# Interface swaps in a minibinder against signal-regulatory protein delta

The starting design is an 86-residue helical minibinder modelled against human signal-regulatory protein delta. All structures and outcomes here come from prediction, and none from measurement.

Target sequence: FHVQQTEMSQTVSTGESIILSCSVPNTLPNGPVLWFKGTGPNRKLIYNFKQGNFPRVKEIGDTTKPGNTDFSTRIREISLADAGTYYCVKFIKGRAIKEYQSGRGTQVFVTEQNPRPPKNRPAGRAGSRAHHDAHTCLSALPERNSTNYFVQPCCCLRLLGLTGLLSK

Starting design: MGKPFEEMSFEEQKKELRRLMRRHGITGESLREAKKSHEAFMDLRIRSYEILLDANGFDADDEDVSATFVSLWEQIAPEDFALDND

Predicted structure:
Amino acid sequence: FHVQQTEMSQTVSTGESIILSCSVPNTLPNGPVLWFKGTGPNRKLIYNFKQGNFPRVKEIGDTTKPGNTDFSTRIREISLADAGTYYCVKFIKGRAIKEYQSGRGTQVFVTEQNPRPPKNRPAGRAGSRAHHDAHTCLSALPERNSTNYFVQPCCCLRLLGLTGLLSK
Amino acid sequence: MGKPFEEMSFEEQKKELRRLMRRHGITGESLREAKKSHEAFMDLRIRSYEILLDANGFDADDEDVSATFVSLWEQIAPEDFALDND
């Protein structure tokens, strides 16, 4: 009678969605199910099936169904910051609300969205420019998809880092 | 605030939980220290939940209350205690 995360790892490209699978036996004690990224005191809450304002995350099944065991979730608009290990965690309710059982974790690897290779480009630096839609300011960095979600004055590498690095 | 806890916004609920914790001697430093050990952090969570339940007369078996508390707990930061009024 275990919380089951069947995939040990998954790989997803930036901008796409990923489905994180979780099955929670209905024989476990009553309590909420949550998704976390990481473990320990500094883990991050990703989804709460009972209380949710998680704009990029949505349940897959009908969690209101009696006897439901499916606590899988979908995360859309994946960015490089979403890489890490995700845990499906069952809590038991009561005065000492307690983490009862965690799934084994699913490691999520994030790759840059693969740009379409140049079809028929002459020699030179062809292949390496394939993802350039974003910006030529990537010339100081590998020509990667700097991402559809990076919005910066010059470089689109860090939507998250921009707010953390530049403002403080 | 005169609102019932369940009518507060999530940010107001976080501030209220911190206020309740401070009234029981749990500070940002307490939280930093507890984060050094899984067992200490779990114990502090249990104490903080009991404080919330008792202050509001909530039923510990209410799944909405328990789910809300877990969300609040996972987002409380030690540095935020320094910014609150008692």

Binder helix 4 lies across the target's strands, with V70 against the hydrophobic target residues L34, F91 and I97. On either side, binder E63 forms salt bridges with target K50 and K93, and binder E74 with target R43. Helix 3 and the following loop meet the target's K93–I97 loop, while binder K35 and F41 rest on target P41.

Each trial applies one or more swaps to the baseline, the best binder so far.

## 1. E63->Y

The binder bearing E63->Y is predicted to bind the target less well than the baseline. The glutamate in helix 4 pairs with target K50 and K93, and a bulky, neutral tyrosine may suit these lysines poorly. The variant cannot be placed reliably, so its contacts are unknown. The swap is dropped.

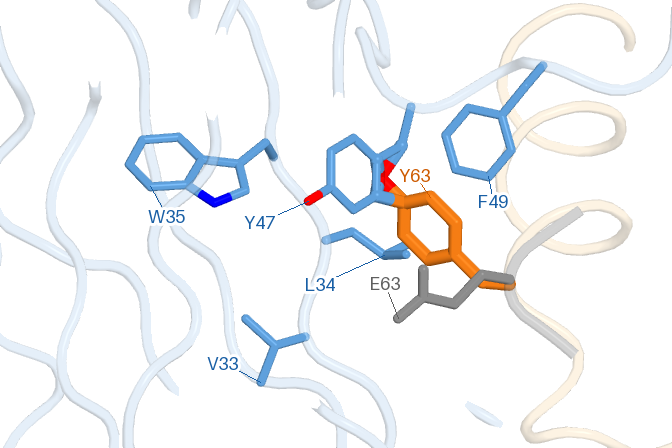
E63->Y with the old binder laid onto the new pose, showing the old side chain in gray, the new one in orange and target V33, L34, W35, Y47 and F49 in blue. Dashes in these pictures mark polar contacts in a single prediction; the discussion ignores those that don't recur across predictions.

## 2. F41->M/V70->F/E74->D

For F41->M/V70->F/E74->D, the computation gives weaker binding. In the baseline, binder F41 touches target P41, V70 occupies the hydrophobic patch, and E74 reaches target F36 and R43. The variant has no dependable pose. Phenylalanine may crowd the patch, or the shorter aspartate may fall short of its partners, but the effects cannot be separated. The starting design stays.

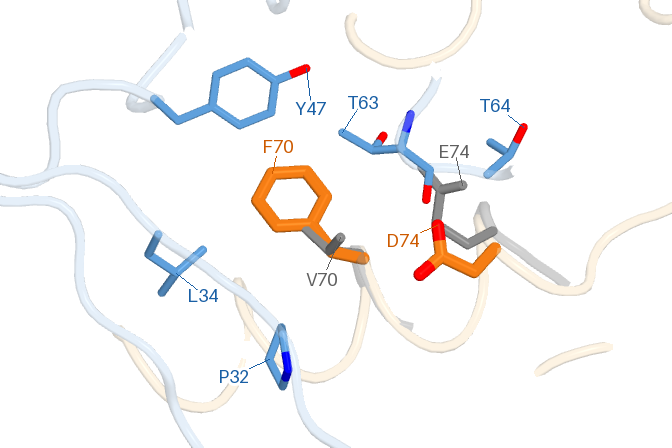
V70->F/E74->D with the old binder laid onto the new pose, near target P32, L34, Y47, T63 and T64.

## 3. V70->L

Predicted affinity after V70->L is greatly improved. Leucine meets the same target residues as valine: L34, F91 and I97. It is one carbon larger and branches farther from the backbone, so it probably fills this nonpolar patch more completely. Elsewhere, binder R45 gains contact with target I97, and binder E63 moves from target K93 toward G31 and P32. V70->L enters the baseline.

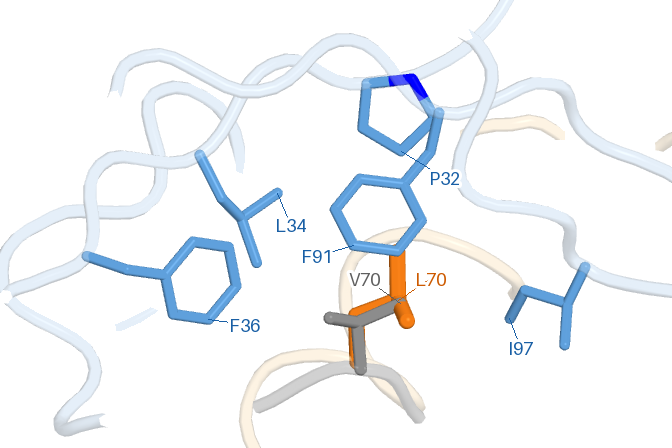
V70->L beside target P32, L34, F36, F91 and I97.

## 4. D54->E

The binder bearing D54->E is expected to bind about as well as the baseline. The aspartate in helix 3 forms a salt bridge with target R95, whereas the longer glutamate holds no lasting contact. Binder E50 pairs with R95 instead, which may offset the loss. The baseline keeps D54.

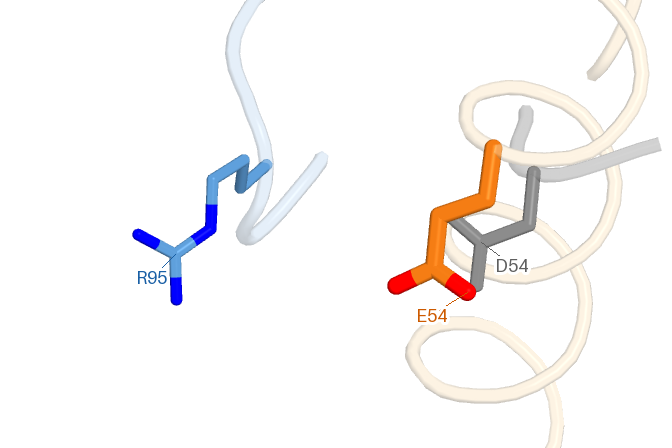
D54->E beside target R95.

## 5. S37->N/R45->M/A67->V

Computed binding for S37->N/R45->M/A67->V is essentially unaltered. Binder S37, in a loop, only grazes target P41, and asparagine makes no stable contact. Methionine at 45 stays against target I97, removing a positive charge near target R43 but also a hydrogen bond to the I97 backbone. Valine at 67 remains against target P32, N48 and K50, without alanine's backbone hydrogen bond to N48. These effects may be small or may cancel, and none of the swaps is kept.

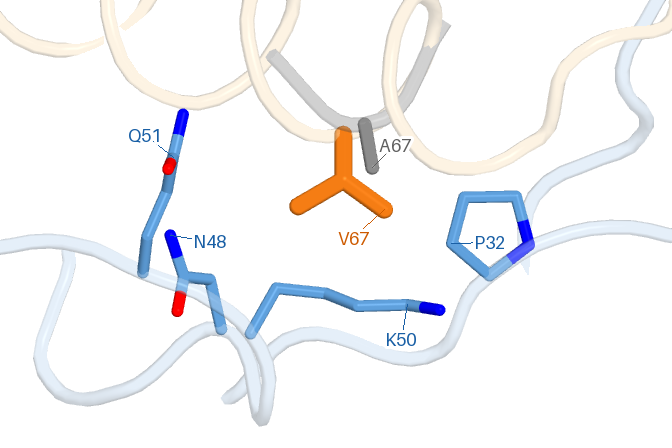
A67->V beside target P32, N48, K50 and Q51.

## 6. K35->R/F41->M/A67->V

Predicted affinity after K35->R/F41->M/A67->V is sharply reduced. In the baseline, binder K35 and F41 both lie against target P41, and binder A67 sits by target P32 and K50. Valine at 67 is tolerated alongside the swaps of trial 5, so disturbing both sites together may be the difficulty. No trustworthy pose is available to test that idea, and the baseline stands.

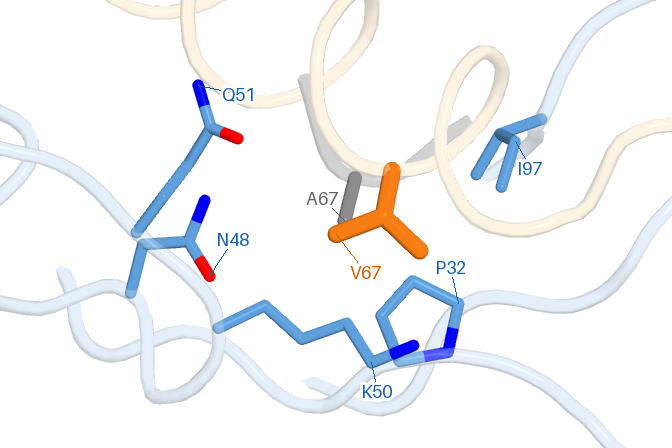
A67->V with target P32, N48, K50, Q51 and I97.

## 7. K35->Q/E63->S/F69->V

The binder bearing K35->Q/E63->S/F69->V is predicted to bind far less well than the baseline. The original side chains touch target P41 (from K35), G31, P32 and K50 (from E63), and I97 (from F69). Each replacement is shorter, and two remove a charge, so the interface may loosen in several places. The variant's placement is too uncertain to confirm this, and it is set aside.

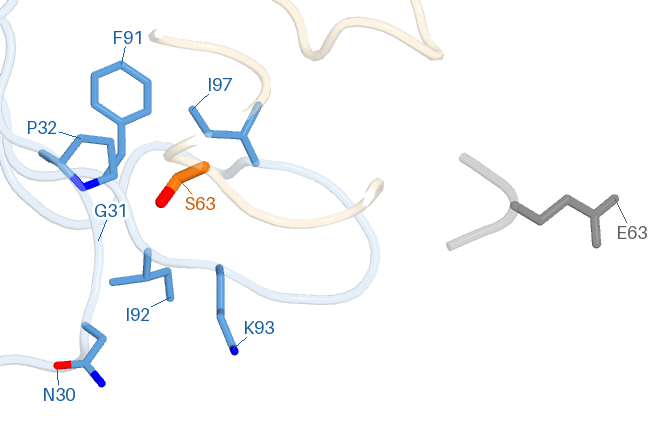
E63->S with the old binder laid onto the new pose, near target N30–P32, F91–K93 and I97.

## 8. D43->A

For D43->A, computed binding is about the same. Neither aspartate nor alanine at this helix 3 position engages the target consistently, which probably explains the tolerance. Small rearrangements follow elsewhere, with binder F10 and S71 settling against target Q51 in place of T68. The swap is not carried forward.

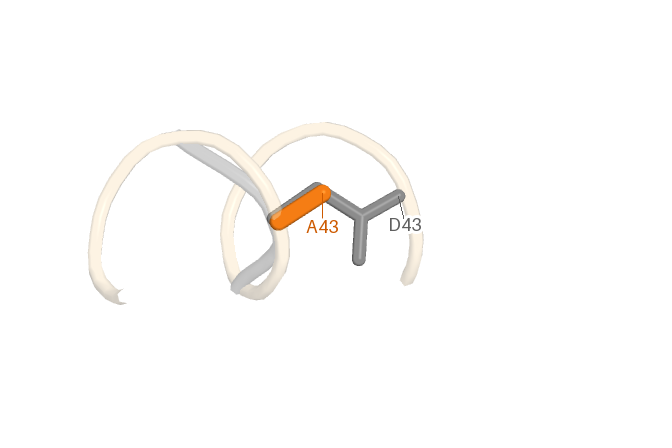
D43->A, with no target residue close enough to be drawn.

## 9. K35->R/A67->S/W73->F

Modelled affinity after K35->R/A67->S/W73->F is reduced. Arginine at 35 still touches target P41 and adds a backbone hydrogen bond to target N42. Serine at 67 keeps alanine's contacts and adds a hydrogen bond to target N48. Neither aromatic residue at 73 has a steady target partner.

Helix 3, however, loses packing: binder R45 with target I97, I46 with A96, and Y49 with R95. That loss may outweigh the new hydrogen bonds, though it cannot be traced to one swap. The baseline is retained.

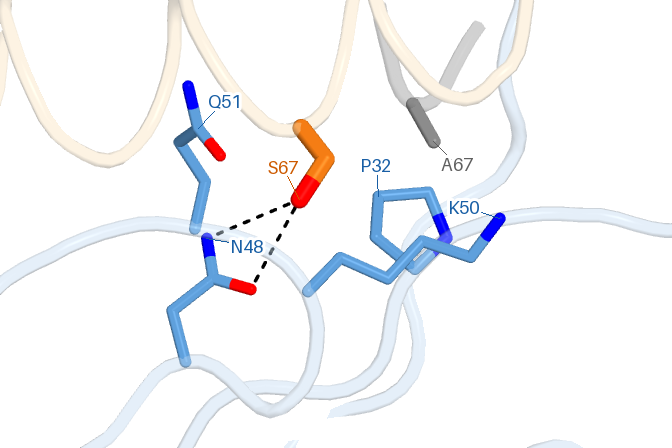
A67->S beside target P32, N48, K50 and Q51.

## 10. F41->M/A60->S/E74->F

The binder bearing F41->M/A60->S/E74->F is predicted to bind slightly better than the baseline. Phenylalanine at 74 gives up the salt bridge with target R43, keeps contact with target F36 and L45, and extends to L34 and F91. Covering more nonpolar surface may just repay the lost charge pair, although this swap is not tested alone.

Methionine at 41 stays on target P41, and serine at 60 preserves the loop's backbone hydrogen bond with target G94. The pose shifts, and binder K35 leaves target P41. All three swaps join the baseline.

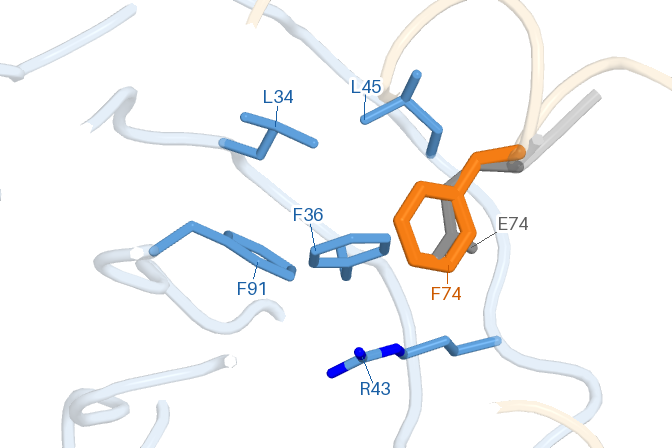
E74->F among target L34, F36, R43, L45 and F91.

## 11. M41->F/I46->Q/F74->Y

For M41->F/I46->Q/F74->Y, the computation gives tighter binding. Glutamine at 46 touches target A96 as isoleucine does, but its amide also hydrogen bonds to the backbone of target R95 and I97. Tyrosine at 74 keeps a ring against target F36 and L45, and exchanges contact with L34 and F91 for packing and a hydrogen bond with R43. Both swaps plausibly help by combining packing with polar contacts.

Position 41 returns to phenylalanine, the pose shifts, and binder Y49 gains a hydrogen bond to the target G94 backbone. The credit belongs to the set, which is carried forward.

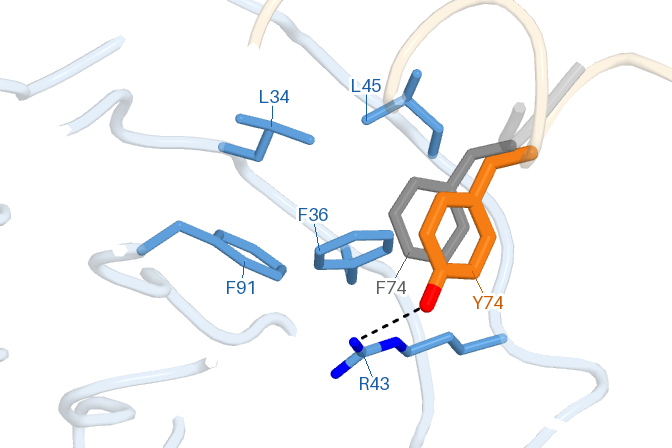
F74->Y among target L34, F36, R43, L45 and F91.

## 12. K35->S/F41->L/Y49->W

Predicted affinity after K35->S/F41->L/Y49->W is reduced. Serine at 35 only brushes target P41, where lysine rests against it, while leucine at 41 maintains contact. Tryptophan at 49 hydrogen bonds to the backbone of target G94 and R95 but lacks tyrosine's packing against R95. In the shifted pose, binder Y74 also stops leaning on target R43. Thinner packing may explain the decline, and the swaps are discarded.

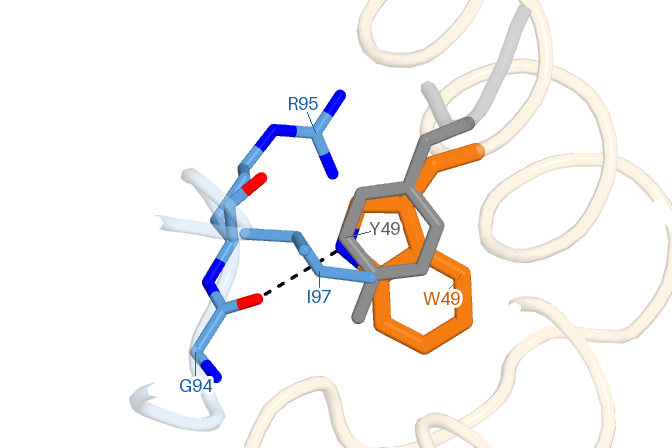
Y49->W beside target G94, R95 and I97.

## 13. R45->Y/Y49->F/E63->Y

In the prediction, the binder bearing R45->Y/Y49->F/E63->Y probably binds less well than the baseline. Tyrosine at 45 removes the like charge near target R43 and reaches A96 and the I97 backbone. Phenylalanine at 49 lacks the hydroxyl that bonds to target G94. Tyrosine at 63 keeps target G31 and P32 but leaves K50 and K93 for I97.

The pose shifts, and hydrogen bonds from binder Q46 to target I97 and from binder S60 to target G94 disappear. A looser hold on that loop is one possible cause. The baseline is unchanged.

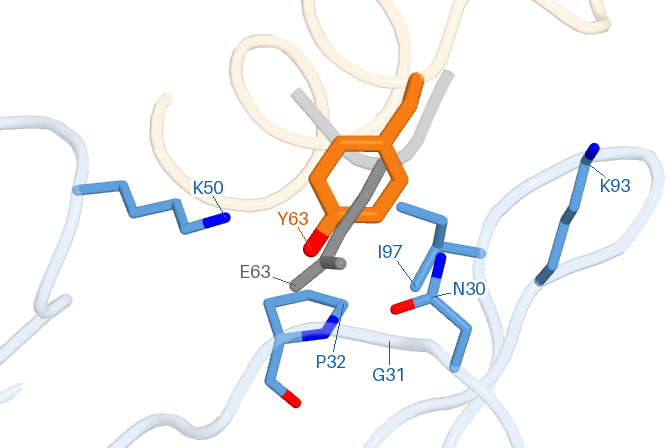
E63->Y near target N30, G31, P32, K50, K93 and I97.

## 14. F41->W/Q46->M/S60->T

Computed binding for F41->W/Q46->M/S60->T is weaker. Tryptophan at 41 still meets target P41. Methionine at 46 touches target A96 but cannot replace glutamine's hydrogen bonds to R95 and I97. The branched threonine at 60 stays beside target G94 and R95 without the backbone hydrogen bond, and binder Y49 also loses its bond to G94 as the pose shifts. These losses suggest that packing alone serves this loop less well, though no swap is isolated. None is kept.

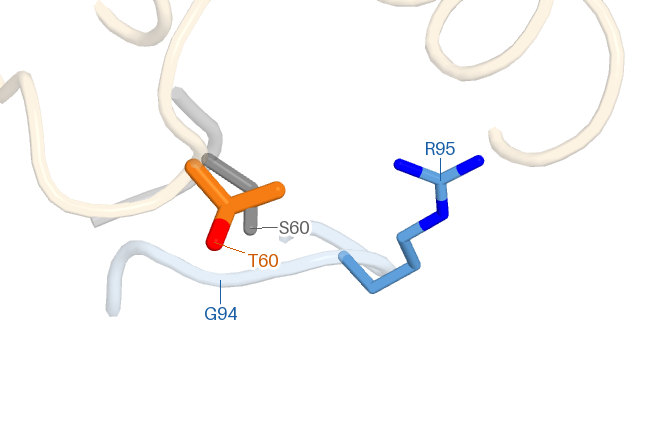
S60->T beside target G94 and R95.

## The final design and what the target favors

The best design comes from trial 11 and differs from the start by I46->Q/A60->S/V70->L/E74->Y. It is predicted to bind far better than the starting design, with a confidently modelled interface.

Final design: MGKPFEEMSFEEQKKELRRLMRRHGITGESLREAKKSHEAFMDLRQRSYEILLDANGFDSDDEDVSATFLSLWYQIAPEDFALDND

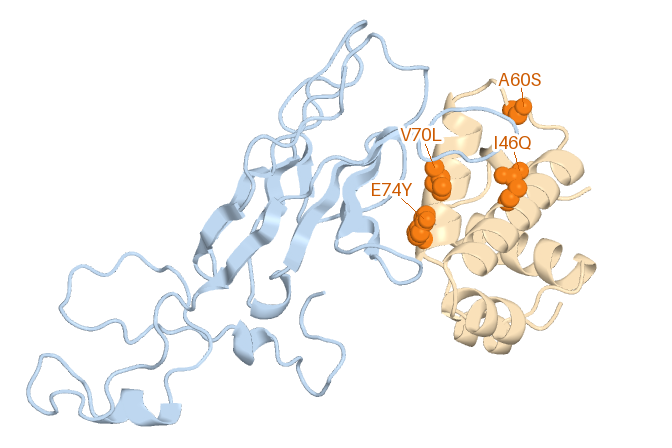
The final complex, with the target in pale blue, the binder in pale orange and side chains that differ from the start as orange spheres.

The predictions favor a hydrophobic center on binder helix 4. Leucine at 70, against target L34 and F91, is the best-supported choice because its large gain comes from a lone swap. At 74, the favored combinations put an aromatic ring over target F36 and L45, with tyrosine also bonding to R43.

Along the target's G94–I97 loop, the favored design combines packing with hydrogen bonds to the target backbone, supplied by binder Q46, Y49 and the main chain at 60. It also keeps glutamate at 63 near target K50 and K93, a small alanine at 67, and K35 and F41 against target P41.

Binder positions 43 and 54 tolerate the swaps tried. The predictions disfavor tyrosine at 63 and, on the less direct evidence of combined swaps, phenylalanine at 70, replacement of K35, and changes that loosen the hold on the target's G94–I97 loop.